# A Minibinder for the Lcl C-terminal Domain, Mutation by Mutation

The target is the Lcl C-terminal domain-containing protein from Vibrionaceae.

Target sequence: MKSKLTIAASILCLVGISTQTYAQTCKPDIIAPTTNIEQFTVHKDGTVTDAATGLMWTTCTMGQRYSADNCIGTLKTFPTWSDALLAVDDANSSNLLGYSDWRLPNIKELGSIVERSCSAPAIRLEVFKSTPKVLYWSNTPDSKVNPQLKARVIDFNEGTEFASLAQSNIYLRLVRDLKETSN

Starting binder sequence: MSKKEELKELLKKVKESLSLGIQGSPSEIALYVYMEKYGYKVEDFSEEQVESFIKVLKKKRGF

Modelled complex:
């Protein structure tokens, strides 16, 4: 009697406090989902296959590693577009996740994993685990603006696209082409 | 030679290699597309950008 009551009360109190952190907001009844969860296959090796686009993604944001169905570790920032290109070269040189043909996504590809029925972040967290609500690089240039080169980025807080030169908090998710399909 | 001239030489070699059917790295292809498809010129870049792109292109070519 007394031991069960004491243990249960203490555990429930601590657990309740632990669970009040950040939560994604999804409103599929107001905004039609733009992705189908079934288009994605999450592999045990830390990759995601997207059947709708014929692409494979890293499950985790660069700097994290895939372990026990989660993305763990410290996120890495890439303040310039050239830093992102160096990260691609490094990933391929080290055969990241067993592949050597990684690249930056273009803006359309990056936009294809935005889930517009969700915010904070605007992505399927069941698939792209632990994705922060931050900016991600693409390899799509902005329109030419003299004298500075800009690249398109997406803010995964709400899936907003814009141009960026440099910022301290720009992140990266790599992509590769799957084997070509007939037709 | 200046850093901008050095970058121009590196990009010229990338263009020649790709035109001969030699497979380029993802970084070489990305910079080639920016220059050839989107019309960026080395003169449009800041000195910091030029140095960064040289670093990217030399990493692929160096041991």
């Amino acid at each position: 009697m007394k031991s069960k009551l004491t243990i249960a009360a203490s555990i429930l109190c601590l657990v309740g406090i632990s669970t009040q952190t950040y939560a994604q907001t999804c409103k599929p009844d107001i905004i039609a989902p733009t992705t189908n969860i079934e288009q994605f296959t999450v592999h045990k090796d830390g990759t995601v296959t997207d059947a709708a686009t014929g692409l494979m993604w890293t499950t985790c944001t660069m700097g994290q590693r895939y372990s026990a169905d989660n993305c763990i570790g410290t996120l890495k920032t890439f303040p310039t577009w050239s830093d992102a290109l160096l990260a691609v070269d490094d990933a391929n040189s080290s055969n990241l996740l067993g592949y050597s043909d990684w690249r930056l996504p273009n803006i359309k590809e990056l936009g294809s994993i935005v889930e517009r029925s969700c915010s904070a972040p605007a992505i399927r967290l069941e698939v792209f685990k632990s994705t922060p609500k931050v900016l991600y690089w693409s390899n799509t240039p902005d329109s030419k603006v003299n004298p500075q080169l800009k690249a398109r980025v997406i803010d995964f807080n709400e899936g907003t696209e814009f141009a960026s030169l440099a910022q301290s908090n720009i992140y990266l998710r790599l992509v590769r082409d799957l084997k070509e399909t007939s037709n | 030679m200046s850093k901008k001239e050095e970058l121009k030489e590196l990009l010229k070699k990338v263009k020649e290699s790709l035109s001969l059917g030699i497979q380029g790295s993802p970084s070489e292809i990305a910079l080639y597309v920016y220059m050839e498809k989107y019309g960026y010129k080395v003169e449009d870049f800041s000195e910091e950008q030029v140095e960064s792109f040289i670093k990217v292109l030399k990493k692929k070519r160096g041991f």

Everything below is computed, not measured: the structures are models, and each effect on binding comes from a structure prediction model's own scoring of the interface.

## 1. p.Leu31Met

What happens when Leu31, on the binder's second helix, becomes the more flexible Met? Computed binding stays about level, so the running best is still the starting design. Neither version is placed on the target with confidence, so there are no reliable contacts to compare. Both side chains are hydrophobic and similar in size, which may be why the model hardly separates them.

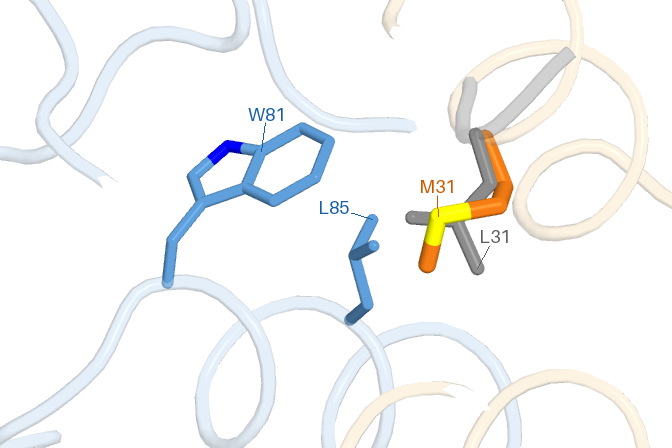
p.Leu31Met beside the target's Trp81 and Leu85, with the old side chain in gray, the new one in orange and the target residues in blue. These views use one predicted model apiece and draw its polar contacts as dashes; the description keeps to bonds found in a majority of the models.

## 2. p.Phe53Lys

Can Phe53, on the third helix, be exchanged for a long, positively charged Lys? The mutant ranks worse and is dropped. The model settles on no dependable placement before or after, so contacts cannot explain the result. The mutation does remove an aromatic ring and add a charge, a poor trade if this position faces a greasy part of the target.

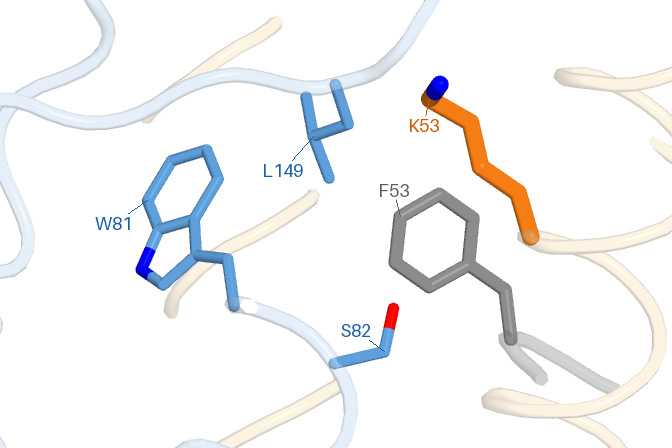
p.Phe53Lys with the target's Trp81, Ser82 and Leu149.

## 3. p.Ser27Asp

Ser27 sits near the start of the second helix. Does a negative charge help there? Computed binding goes down, and Ser27 stays. With the binder's position still uncertain in both models, the cause is open. One possibility is repulsion, since this target has several acidic residues of its own.

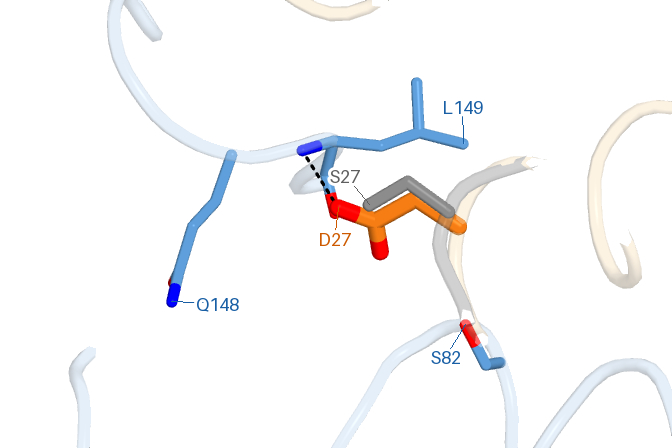
p.Ser27Asp near the target's Ser82, Gln148 and Leu149, with the old binder laid onto the new pose.

## 4. p.Ala30Ile

Would a larger hydrophobic side chain at position 30, on the second helix, find something to hold? The swap from Ala to Ile makes no real difference to the ranking, and the running best keeps Ala30. No trustworthy contacts appear in either model, so it is unclear whether the added bulk meets the target at all.

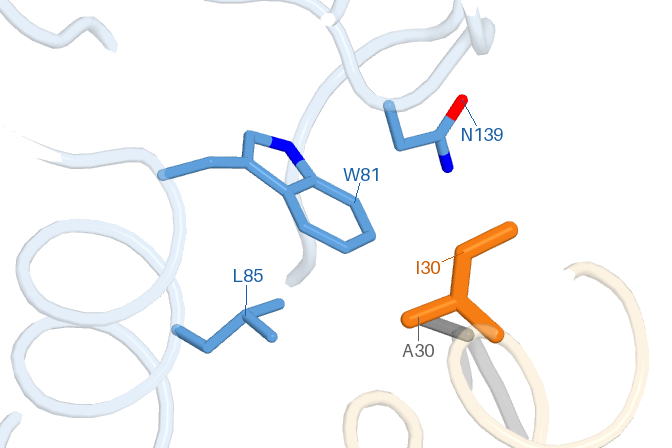
p.Ala30Ile with the target's Trp81, Leu85 and Asn139.

## 5. p.Tyr34His

Tyr34 is also on the second helix. Can the smaller, more polar ring of His stand in for it? The two rank about the same, and Tyr34 is retained. Both are aromatic and both can hydrogen bond, which may account for the tie, but without a firm pose the models cannot show it.

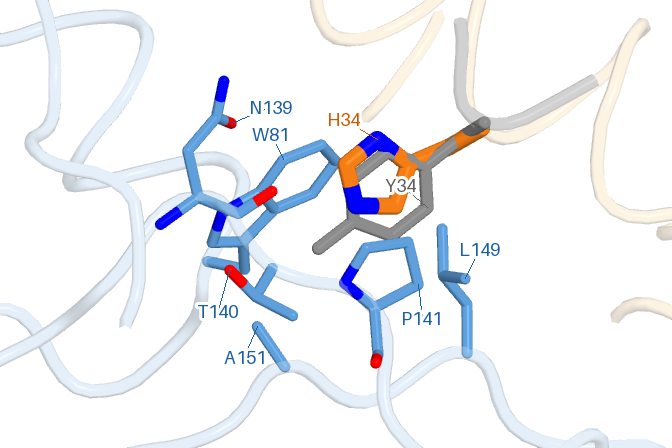
p.Tyr34His with the target's Trp81, Asn139, Thr140, Pro141, Leu149 and Ala151.

## 6. p.Ser52Asn

What does Asn, with its longer amide side chain, do in place of Ser52 on the third helix? It ranks better and becomes the new running best. The binder now has a confident placement, in which Asn52 hydrogen bonds to the target's Ser82 and Asp83 and rests against Ser82. The likely reason is reach: Asn extends further than Ser and brings more hydrogen-bonding capacity to a polar patch.

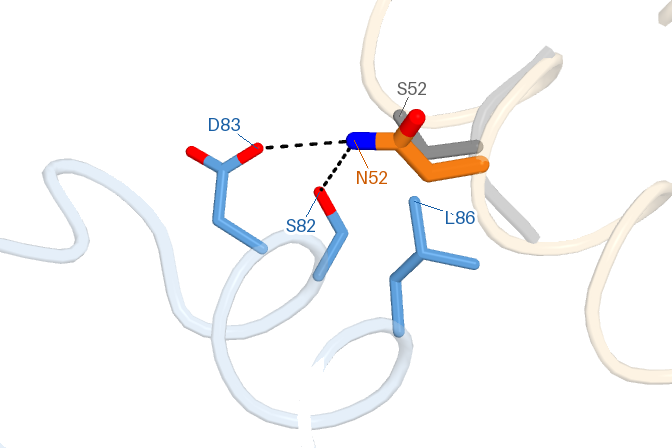
p.Ser52Asn with the target's Ser82, Asp83 and Leu86, the old binder laid onto the new pose.

## 7. p.Phe53Ile/p.Lys55Arg

Two mutations arrive together on the third helix: Phe53 becomes the smaller, non-aromatic Ile, and Lys55 becomes Arg. Does the pair suit the target? It is predicted to weaken binding, and neither change is kept. In the running best, Phe53 nestles against the target's Trp81, Ser82 and Leu85, while Lys55 lies along Leu86. The double mutant loses its confident pose, and those contacts with it. Losing the aromatic ring may matter, but the step cannot divide the blame between the two.

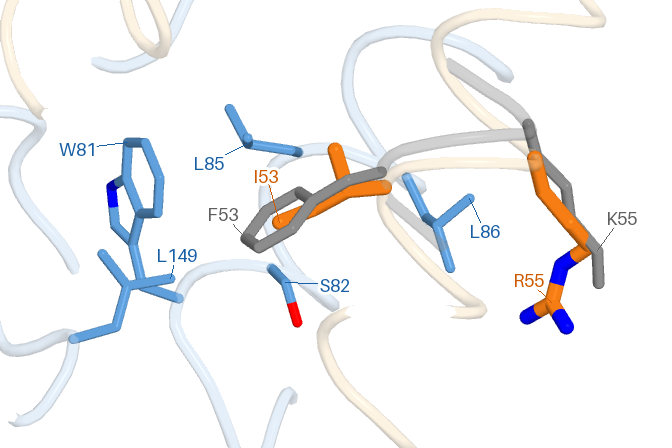
p.Phe53Ile/p.Lys55Arg with the target's Trp81, Ser82, Leu85, Leu86 and Leu149.

## 8. p.Gln49Glu

Gln49 and Glu are almost the same shape, but Glu carries a negative charge. Does that matter on this face of the third helix? Computed binding goes up by a large margin, and Glu49 joins the running best. Yet the local contacts are unchanged, with both side chains touching the target's Thr80 and Ser82. Elsewhere, Tyr34 even loses its contact with Asn139. The contacts do not explain the gain; charge is the obvious difference, but how it helps is not visible.

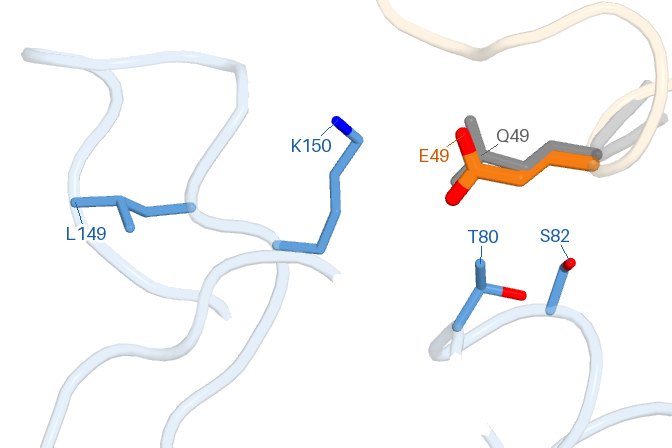
p.Gln49Glu with the target's Thr80, Ser82, Leu149 and Lys150.

## 9. p.Ala30Trp

How does position 30 respond to the largest side chain of all? With Trp in place of Ala, the design ranks far worse, and Ala30 remains. The small Ala sits against the target's Trp81; the new Trp leans on Asn139 instead. Tyr34 picks up a hydrogen bond to the backbone of Asn139, but Lys59 loses its salt bridge with Asp89, well away from the mutation. The bulk of Trp probably pushes the binder out of its preferred placement.

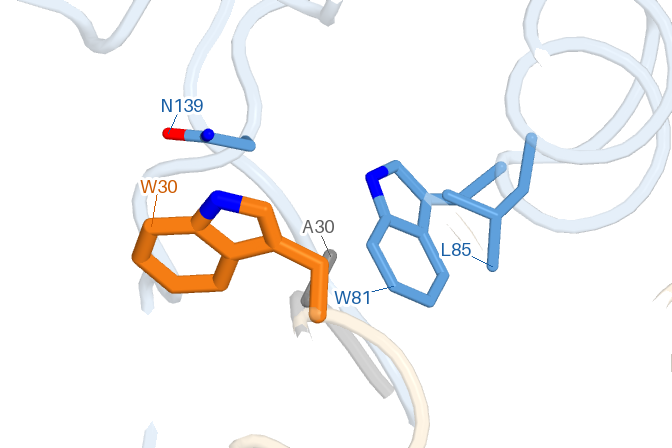
p.Ala30Trp with the target's Trp81, Leu85 and Asn139.

## 10. p.Tyr34Ile/p.Asp44Phe

Can two hydrophobic residues replace two polar-capable ones, Ile for Tyr34 on the second helix and Phe for Asp44 in the following loop? The pair ranks worse and is set aside. Ile34 still touches the target's Trp81 and Pro141, and adds Leu149, but it cannot make the hydrogen bond that Tyr34's side chain gives to the backbone of Lys150. Phe44 meets Pro147, while the hydrogen bond from residue 44's own backbone to Lys150 disappears. Tyr40 and Phe45 also let go of Lys150, and Tyr40 loses a hydrogen bond to the backbone of Leu149. The lost hydrogen bonds plausibly outweigh the added greasy contact, though the two mutations cannot be separated.

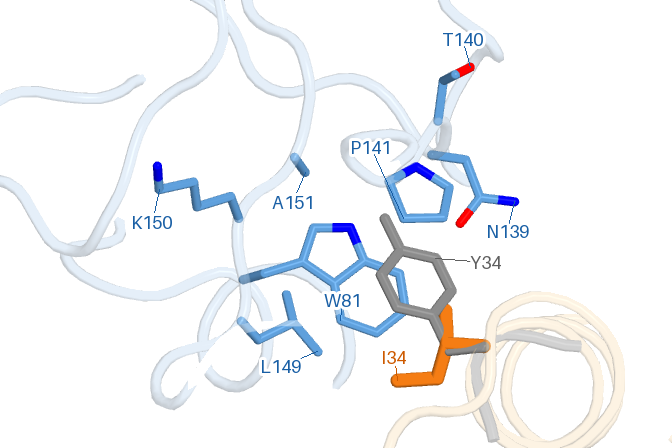
p.Tyr34Ile with the target's Trp81, Asn139, Thr140, Pro141, Leu149, Lys150 and Ala151.

## 11. p.Val56Ile

Val56, on the third helix, touches the target's Leu86. Is there room for one more carbon? Ile ranks better and is carried forward. It keeps Leu86 and also reaches Leu85 and Asp89. A slightly larger hydrophobic side chain appears to cover more of this leucine-lined surface.

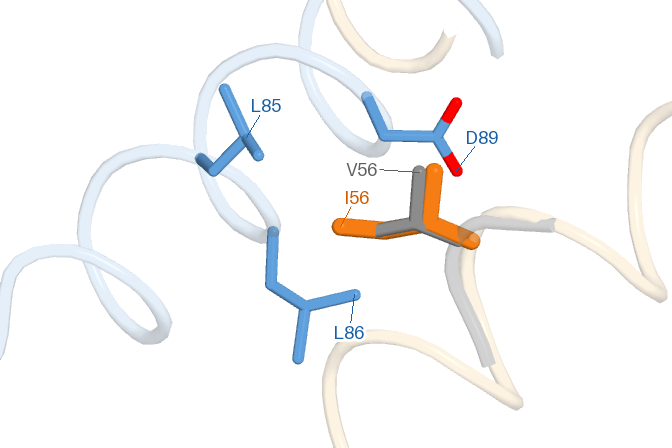
p.Val56Ile with the target's Leu85, Leu86 and Asp89.

## 12. p.Asp44Glu/p.Lys59Arg

Both mutations here preserve charge: Asp44 in the loop becomes the longer Glu, and Lys59 on the third helix becomes Arg. Does the pair help? It is predicted to strengthen binding, and both enter the running best. Arg59 keeps the salt bridges to the target's Asp89 and Asp90 and adds a hydrogen bond to Ser93, as might be expected from a group with more ways to hydrogen bond. Glu44 retains its backbone hydrogen bond to Lys150 but leaves Pro147, and Tyr40 loses contacts with Pro147 and Leu149. Arg59 has the clearer gain in contacts, but the step does not prove it is responsible.

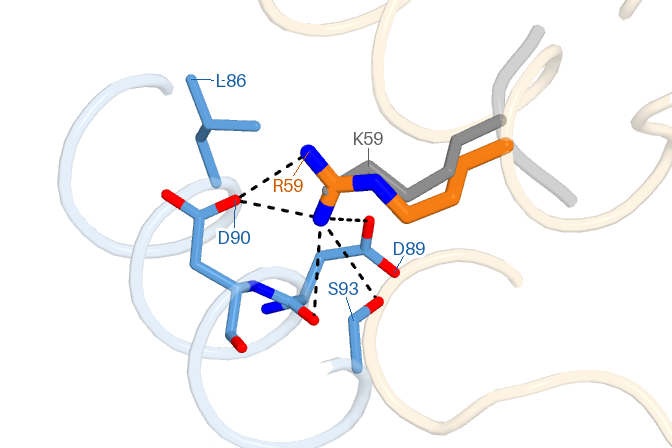
p.Lys59Arg with the target's Leu86, Asp89, Asp90 and Ser93.

## 13. p.Tyr34Pro/p.Asn52Tyr

What if Tyr34 becomes Pro while Asn52 becomes the bulky Tyr? Computed binding falls sharply, and the running best is unchanged. It had Tyr34 against the target's Trp81, Asn139 and Pro141, with side-chain hydrogen bonds to the backbone of Asn139 and Lys150, and Asn52 bonded to Ser82 and Asp83. The mutant has no reliable pose, so none of this can be counted on. Pro tends to disrupt helices and is a likely contributor, but the share due to Tyr52 is unknown.

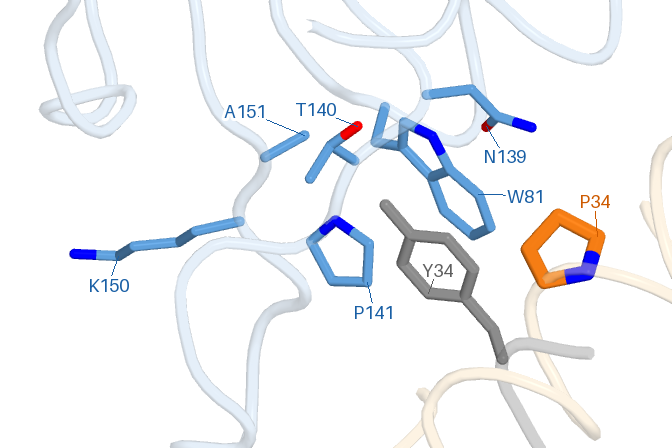
p.Tyr34Pro with the target's Trp81, Asn139, Thr140, Pro141, Lys150 and Ala151.

## 14. p.Tyr38Val/p.Arg59Leu

Can the binder manage with Val for Tyr38, at the second helix, and uncharged Leu for Arg59, on the third? This pair ranks far worse and is rejected. Tyr38 had lain against the target's Pro141; Val38 finds no lasting partner. Leu59 only grazes Asp89, and the salt bridges to Asp89 and Asp90 are gone, as is the hydrogen bond to Ser93. New contacts from Tyr34, Lys37 and Phe45 do not make up for it. Removing a positive charge that faces two acids is a likely cause, though Tyr38 may share it.

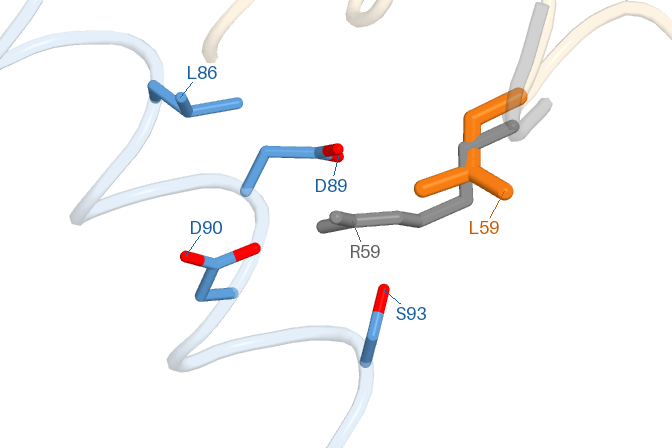
p.Arg59Leu with the target's Leu86, Asp89, Asp90 and Ser93.

## 15. p.Ser25Asn

Ser25 lies in the loop before the second helix. Does the larger, still polar Asn gain a hold? The ranking is essentially unchanged, so Ser25 stays. Either residue makes only marginal contact with the target's Asp89, and although neighboring Ser27 now touches Asp89 too, that brings no clear benefit. The position seems too peripheral to count for much.

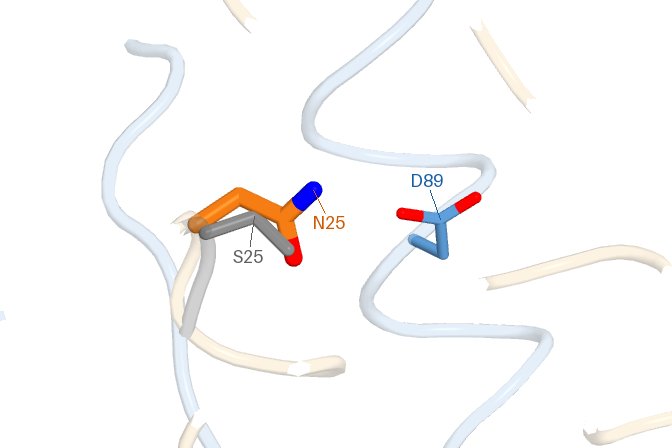
p.Ser25Asn with the target's Asp89.

## The design that comes out on top

The overall best is the running best from step 12, carrying p.Asp44Glu, p.Gln49Glu, p.Ser52Asn, p.Val56Ile and p.Lys59Arg. It ranks far better than the starting design, and its modelled interface is confident. Whether it binds in reality is unknown.

Final binder sequence: MSKKEELKELLKKVKESLSLGIQGSPSEIALYVYMEKYGYKVEEFSEEEVENFIKILKRKRGF

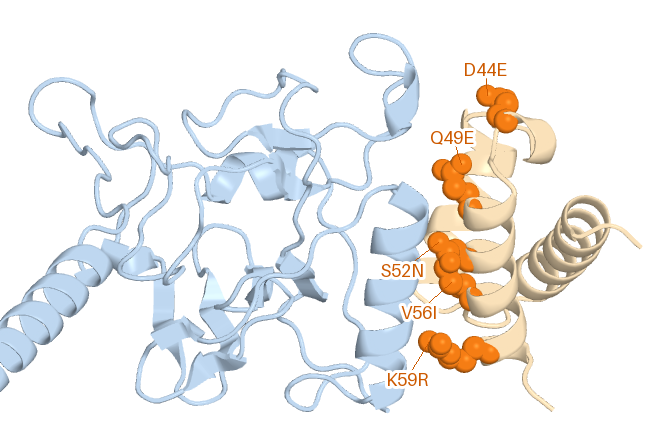
The whole final complex, with the target in pale blue, the binder in pale orange and the side chains that differ from the start as orange spheres.

## What this target wants from a binder

The predictions favor a third helix that matches a mixed surface. At position 53 they favor aromatic Phe, set against Trp81, Ser82 and Leu85; Lys ranks worse there, as does Ile, though Ile was tried only alongside another change. Position 56 favors Ile over Val, next to Leu85 and Leu86. Position 52 favors Asn, which can hydrogen bond to Ser82 and Asp83. Position 49 strongly favors Glu over Gln, for reasons the contacts leave open.

Position 59 should probably stay positively charged, because it faces Asp89 and Asp90. Arg looks like a good choice, and Leu a poor one, but both were tested in pairs.

On the second helix, position 34 seems to want a ring that can also hydrogen bond. Tyr does this in the final model, and His ranked level with it before there was a firm pose. Ile and Pro both came with losses, each in a pair. Position 31 accepts Leu or Met beside Trp81. Position 30 should stay modest in size: Ile was neutral, but Trp was heavily penalized. Ser27 hydrogen bonds to the backbone of Leu85 and Asp89, and Asp ranked worse in its place.

The main things to avoid, then, are oversized side chains where the helix sits close, greasy replacements for residues that hydrogen bond, and the loss of positive charge opposite the target's acids.